Researcher: The target is sister chromatid cohesion protein pds5 from Quercus suber.

Target sequence: MTSFDKELEKQLKETGNRLLNPPSSIDDLFILLDEIKNLLTYVEQAPSKLMRDALLPLVKALITNKLLRNAEMDMKISVVSCITEITRITAPDTPYKDEQMKEIFQLIVAAFETLSNLATHSYTKVVSILDTVTKVKLP

Starting nanobody: QVQLQESGGGLVQAGGSLRLSCAASGNGYDLKIMGWYRQAPGKEREFVAAIKGDISILYADSVKGRFTISRDNAKNTVYLQMNSLKPEDTAVYYCASGREWYWGQGTQVTVSS

In silico complex, binder last:
Amino acid sequence: MTSFDKELEKQLKETGNRLLNPPSSIDDLFILLDEIKNLLTYVEQAPSKLMRDALLPLVKALITNKLLRNAEMDMKISVVSCITEITRITAPDTPYKDEQMKEIFQLIVAAFETLSNLATHSYTKVVSILDTVTKVKLP
Amino acid sequence: QVQLQESGGGLVQAGGSLRLSCAASGNGYDLKIMGWYRQAPGKEREFVAAIKGDISILYADSVKGRFTISRDNAKNTVYLQMNSLKPEDTAVYYCASGREWYWGQGTQVTVSS
Repeated sequence: MTSFDKELEKQLKETGNRLLNPPSSIDDLFILLDEIKNLLTYVEQAPSKLMRDALLPLVKALITNKLLRNAEMDMKISVVSCITEITRITAPDTPYKDEQMKEIFQLIVAAFETLSNLATHSYTKVVSILDTVTKVKLP
Repeated sequence: QVQLQESGGGLVQAGGSLRLSCAASGNGYDLKIMGWYRQAPGKEREFVAAIKGDISILYADSVKGRFTISRDNAKNTVYLQMNSLKPEDTAVYYCASGREWYWGQGTQVTVSS
């Protein structure tokens, strides 16, 4: 295990635990989700057990009602951007049950519907979701 | 093959600054993830900072807020700006490509109290 992997695992656990008790400020929550998305991009597909264990707090936090059903569409896009990375990391397996995956897919569809209403920030996240979904090989 | 050459190390007083450079030659494809690592005497080599593409940056907690990684793709060069240096930052600093696949020769950074 490399020193890079140790640091990444540490920061994934720390940000995941913070997300379980998220900041009340919406701006601080966007910052935290952006940090989490950044960390997830460094995780390779089919991760080691230690890396999978480091992801568990994030896996749990991202599907909570407070995050997944936040009224702000940009927040939903940020949350789904992180979930999409987790799907890439764990494929072909998934840490989510069928009911959770159905809700996640519905949010992905809703995010795609916002492409005609460009906010530069949200647009790049939606494009990132699309890119990740197309690269995940489904049976 | 990718060849990495570090420069910019030296002796500096605590609180001072240094800027390290890592010039890469060879295939630019191998430069997607570039990083800085350091090794103090008697210690294991440790991660300092990484940059993926132009936008995805990761720092070790021990340097966050003090160090800045950047890159100039036109020059195939990665930089590490080190501010507010502490004696514990004293180490040989290595540039690495591809999650530690290719390494430079290292540059000594010594921070005096």

All structures and binding outcomes here are predictions, with no measurements behind them.

Numbering each chain sequentially, what does the binder swap L58M do?

Modeller: L58M leaves predicted binding about the same, so the starting design remains the incumbent. In CDR2, L58 rests against target F4 and Y42, and methionine also reaches E7, L8 and L39. However, binder S56 and I57 lose their hydrogen bonds to target N38, which may cancel the gain.

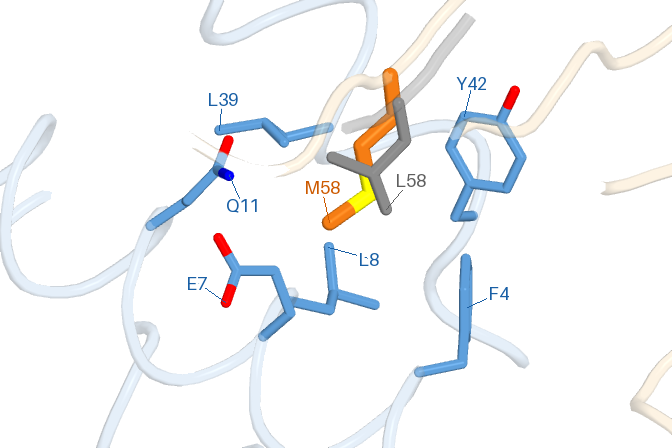
L58M beside target F4, L8, L39 and Y42, with the old side chain gray, the new one orange and target residues blue. These views use one predicted model apiece and draw its polar contacts as dashes; the text counts only contacts that most of the models share.

Researcher: What about A50P/I57V/Y59R/R99I?

Modeller: This mutant is a far poorer predicted binder, with no reliable placement on the target. Binder A50 had touched target Y42, and R99 had formed a salt bridge with target E44. Isoleucine cannot keep that bridge, and proline may distort the backbone, but no single swap can be blamed.

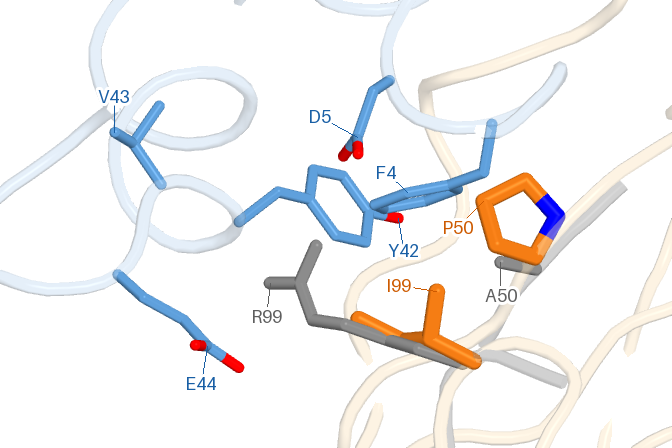
R99I and A50P with target F4, Y42 and E44.

Researcher: And K52S alone?

Modeller: K52S is expected to hurt. The CDR2 lysine lies against target Y42 and hydrogen-bonds to both that residue and the backbone of T41. Serine only grazes Y42, probably being too short. New contacts from binder I33 and Y37 to target Y42 and F4, respectively, do not make up for it.

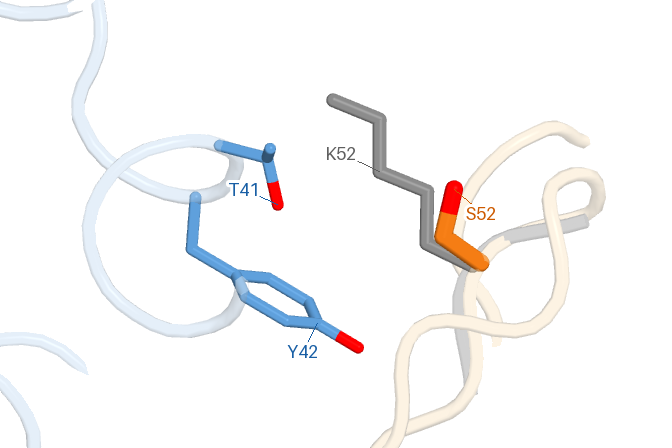
K52S with target T41 and Y42.

Researcher: How does G28P/S56I/I57T/L58M fare?

Modeller: It is predicted to bind more tightly and becomes the incumbent. Binder position 56 trades hydrogen bonds to target N38 and T41 for packing against N38, while still touching Y42. M58 again spreads across the target's F4, L8, L39 and Y42, and binder I33 now meets Y42 too. T57 loses the backbone bond to target N38, and P28 makes no lasting contact. More nonpolar packing may explain the gain, though L58M alone was neutral, so at least one companion swap seems needed.

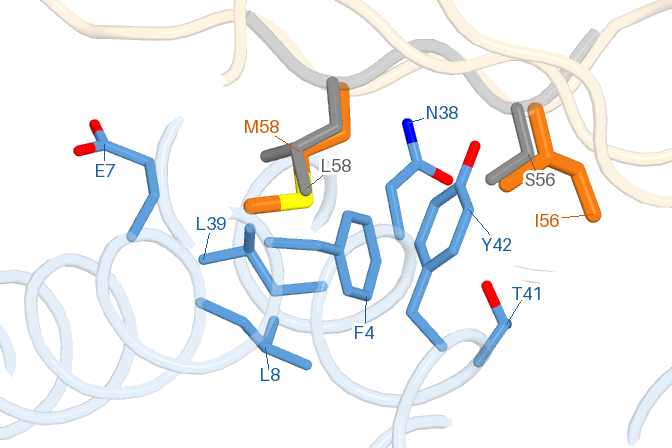
L58M and S56I with target F4, L8, N38, L39 and Y42.

Researcher: Building on that, what of I33S/T57N/R99L/E100L?

Modeller: The predicted effect is strongly negative, and no dependable complex emerges. In the incumbent's CDR3, R99 pairs with target D5 and E44, while E100 hydrogen-bonds to the backbone of target F4. Leucine side chains can do neither, which is one plausible cause among these changes.

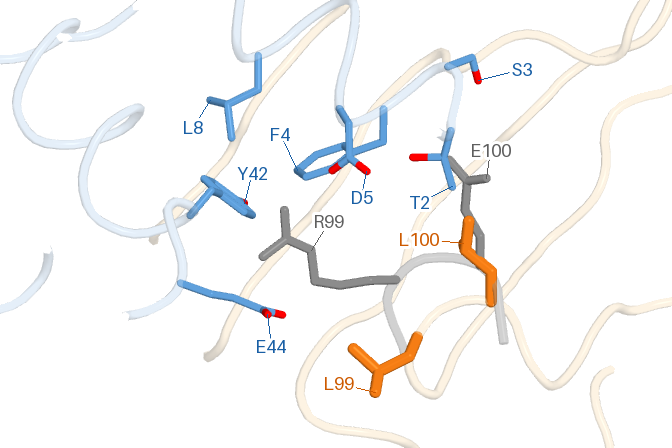
R99L and E100L with target T2, F4, D5 and E44.

Researcher: What happens with A50W/K52L/I56A/Y59Q?

Modeller: That mutant is predicted to bind much more weakly, and its position is uncertain. Binder A50, K52 and I56 had all gathered around target Y42. Tryptophan may crowd that ring, while leucine gives up lysine's polar tip and alanine offers less packing surface.

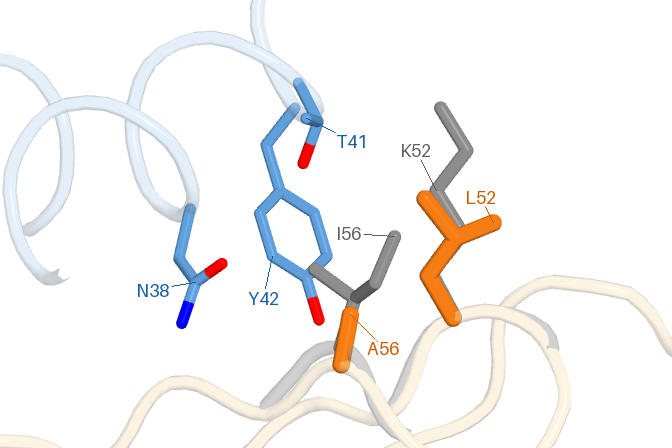
K52L and I56A, overlaid on the earlier pose, with target N38, T41 and Y42.

Researcher: And I56M/M58Y/Y59H/R99Q?

Modeller: Together these are predicted to be very harmful, leaving no trustworthy binding geometry. M58 had occupied a largely nonpolar target patch that may not suit tyrosine's hydroxyl, and Q99 lacks the charge to pair with target D5 and E44. Both ideas are inferences from the old contacts.

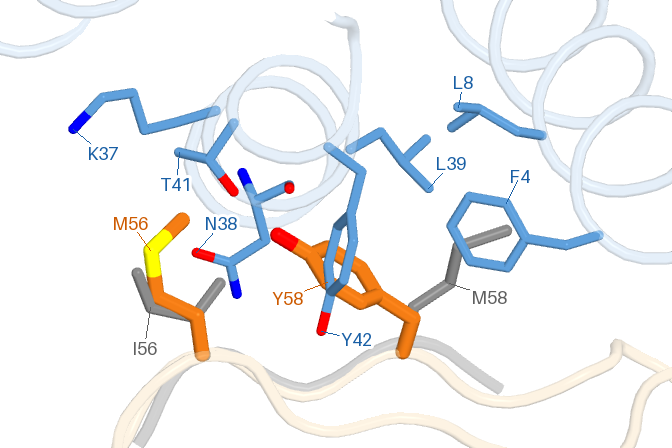
M58Y and I56M, overlaid on the earlier pose, with target F4, L8, N38, L39 and Y42.

Researcher: What does I33F/I51K/I56L/E100W give?

Modeller: It gives a much poorer predicted binder that cannot be placed with confidence. I33 and I56 had both leaned on target Y42, so reshaping them could spoil the fit. E100W also removes the carboxylate beside the backbone of target F4. The contributions cannot be separated.

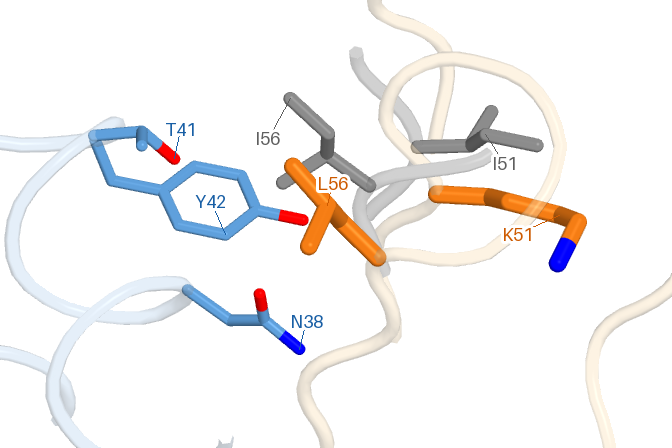
I56L and I51K with target N38, T41 and Y42.

Researcher: What about E100R by itself?

Modeller: E100R is predicted to be harmful. Glutamate touches target T2 and hydrogen-bonds to the F4 backbone, whereas arginine finds no stable partner. A target helix begins here, and the exposed backbone NH groups at a helix start generally favor a negatively charged acceptor. That may be why arginine suits it less.

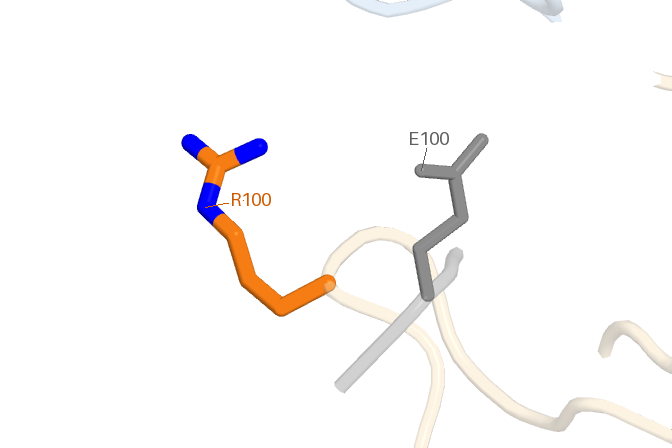
E100R, with the old binder overlaid on the new pose and no target residue near enough to draw.

Researcher: How about I51R/I56L/T57S/Y59F?

Modeller: This combination is expected to hurt. S57 regains a backbone bond to target N38, and F59 keeps the one to target Q11. But target Y42 loses its packing with binder positions 33, 50 and 56, along with a backbone hydrogen bond involving binder K52. A looser hold on that tyrosine is a likely explanation.

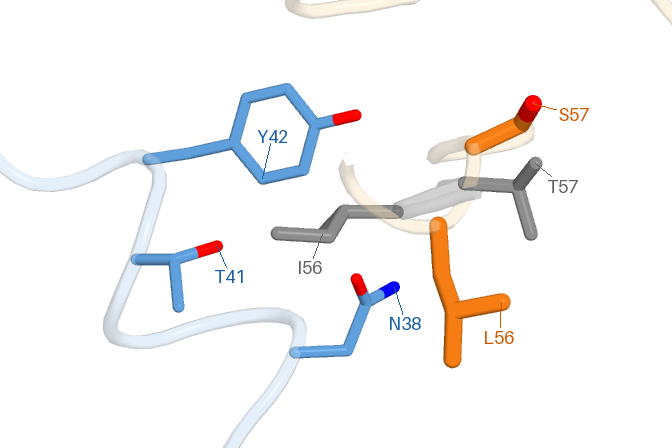
I56L and T57S with target N38, T41 and Y42.

Researcher: And K52M/I56N/M58W/E100Y?

Modeller: The mutant is predicted to bind far more weakly, with no credible docked arrangement. It removes the lysine amine and glutamate carboxylate that had bonded to the target backbone at T41 and F4. Tryptophan may also be too large for binder position 58, though that swap is not isolated.

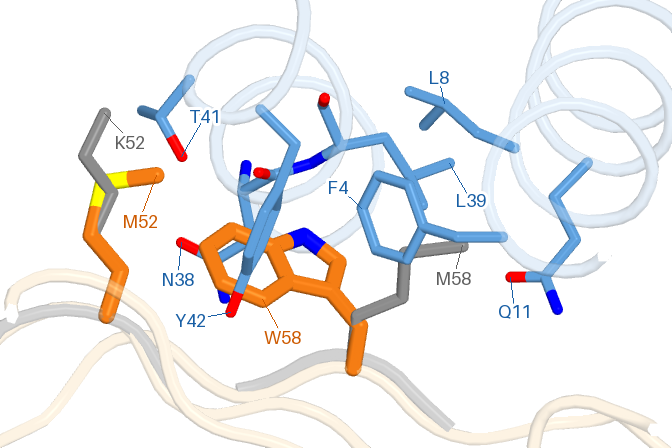
M58W and K52M, overlaid on the earlier pose, with target F4, L8, L39, T41 and Y42.

Researcher: What does I55G do?

Modeller: I55G is predicted to be helpful, and this mutant becomes the incumbent. Neither residue at this CDR2 position contacts the target steadily. Nearby, binder K52 gains a hydrogen bond to target T41, while binder I56 stops packing against target Y42. Glycine may let the loop settle differently, but the contacts alone do not explain the gain.

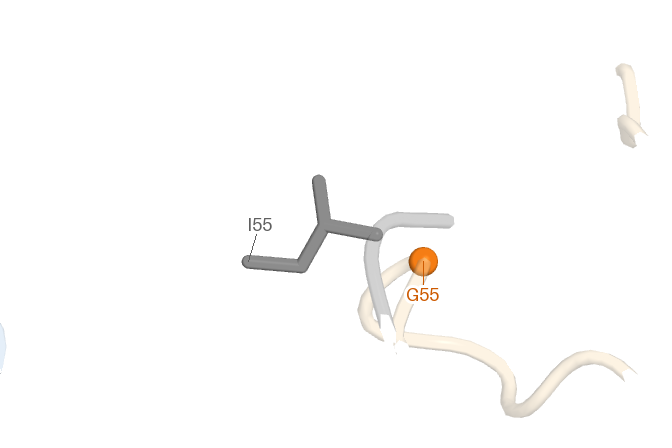
I55G, with no target residue near enough to draw.

Researcher: From there, what about M34L/G53R/R99S/W101A?

Modeller: These swaps are predicted to be harmless but bring no gain, so the incumbent stays. Of the four positions, only 99 had engaged the target, through F4, Y42 and a salt bridge to E44. Serine gives those up and merely brushes target T2. The bridge therefore seems dispensable, unless the other swaps compensate.

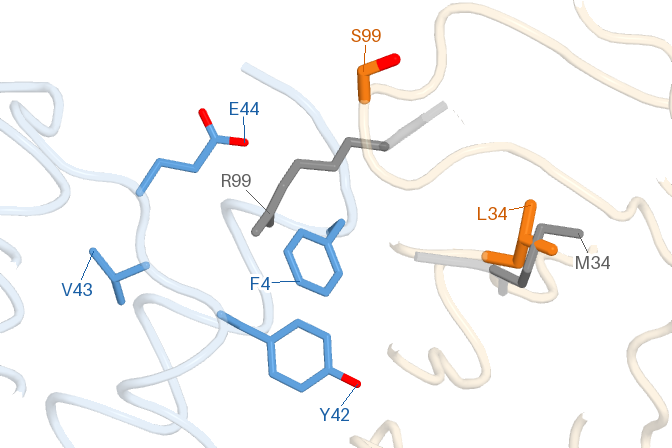
R99S and M34L with target F4, Y42 and E44.

Researcher: And G53R/I56V/R99S/W101S?

Modeller: Predicted binding is about level, and the swaps are not kept. V56 preserves isoleucine's packing against target N38 and backbone bond to Y42, so a smaller branched side chain appears sufficient here. S99 again loses the bridge to target E44, while binder R53 and S101 form no persistent contacts.

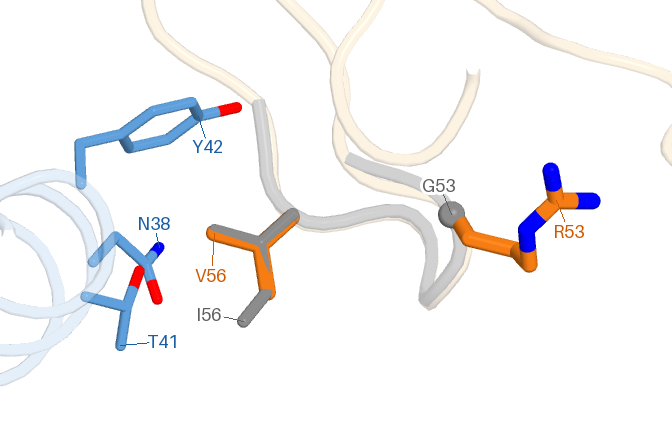
I56V and G53R with target N38, T41 and Y42.

Researcher: What comes of I33T/I51V/M58F/Y59H?

Modeller: The predicted effect is neutral, leaving the incumbent in place. F58 covers methionine's patch and also reaches target Q11, so an aromatic ring can fit. H59 keeps the backbone bond to Q11, which need not depend on the side chain. T33 nearly loses touch with target Y42, perhaps offsetting new contacts from binder A60 and D61.

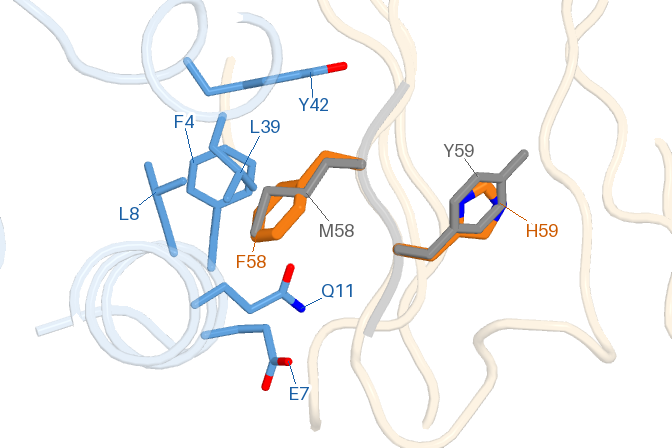
M58F and Y59H with target F4, L8, Q11, L39 and Y42.

Researcher: What about E100Y alone?

Modeller: E100Y is expected to hurt badly. Tyrosine lies against target F4 but loses glutamate's hydrogen bonds to the S3 and F4 backbone. In the binder's framework, F47 also lets go of target S3, and D61 loses its backbone bond to target E7. Together with E100R, this suggests that the helix start prefers a carboxylate.

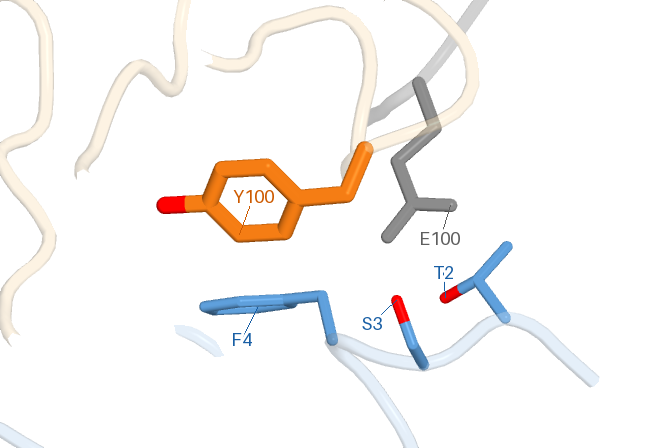
E100Y with target T2, S3 and F4.

Researcher: Which design comes out best, and what does this target want?

Modeller: The best carries G28P/I55G/S56I/I57T/L58M. It is a far better predicted binder than the start, with a confidently modelled interface.

Final sequence: QVQLQESGGGLVQAGGSLRLSCAASGNPYDLKIMGWYRQAPGKEREFVAAIKGDGITMYADSVKGRFTISRDNAKNTVYLQMNSLKPEDTAVYYCASGREWYWGQGTQVTVSS

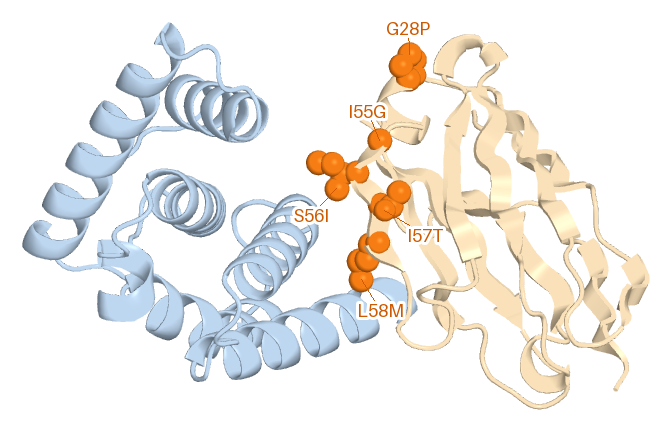
The whole final complex, with the target pale blue, the binder pale orange and side chains that differ from the start as orange spheres.

The predictions favor surrounding target Y42 with binder I33, a small A50 and a long K52 that also hydrogen-bonds to target T41. They favor glutamate at binder position 100, facing the backbone of target S3 and F4. Single swaps support K52, E100 and G55, although the glycine seems to act indirectly.

At binder position 58, methionine or phenylalanine suits the target patch of F4, L8, L39 and Y42, and at 56, isoleucine or valine fits against target N38. The framework takes part too: F47 meets target S3, F4 and E7, while D61 and K64 pair with target K10 and E35. Binder positions 59 and 99 appear more tolerant, at least in some combinations.

The predictions argue against shortening K52 to serine, replacing E100 with a positive or aromatic residue, and making combined swaps that strip or crowd the packing around target Y42.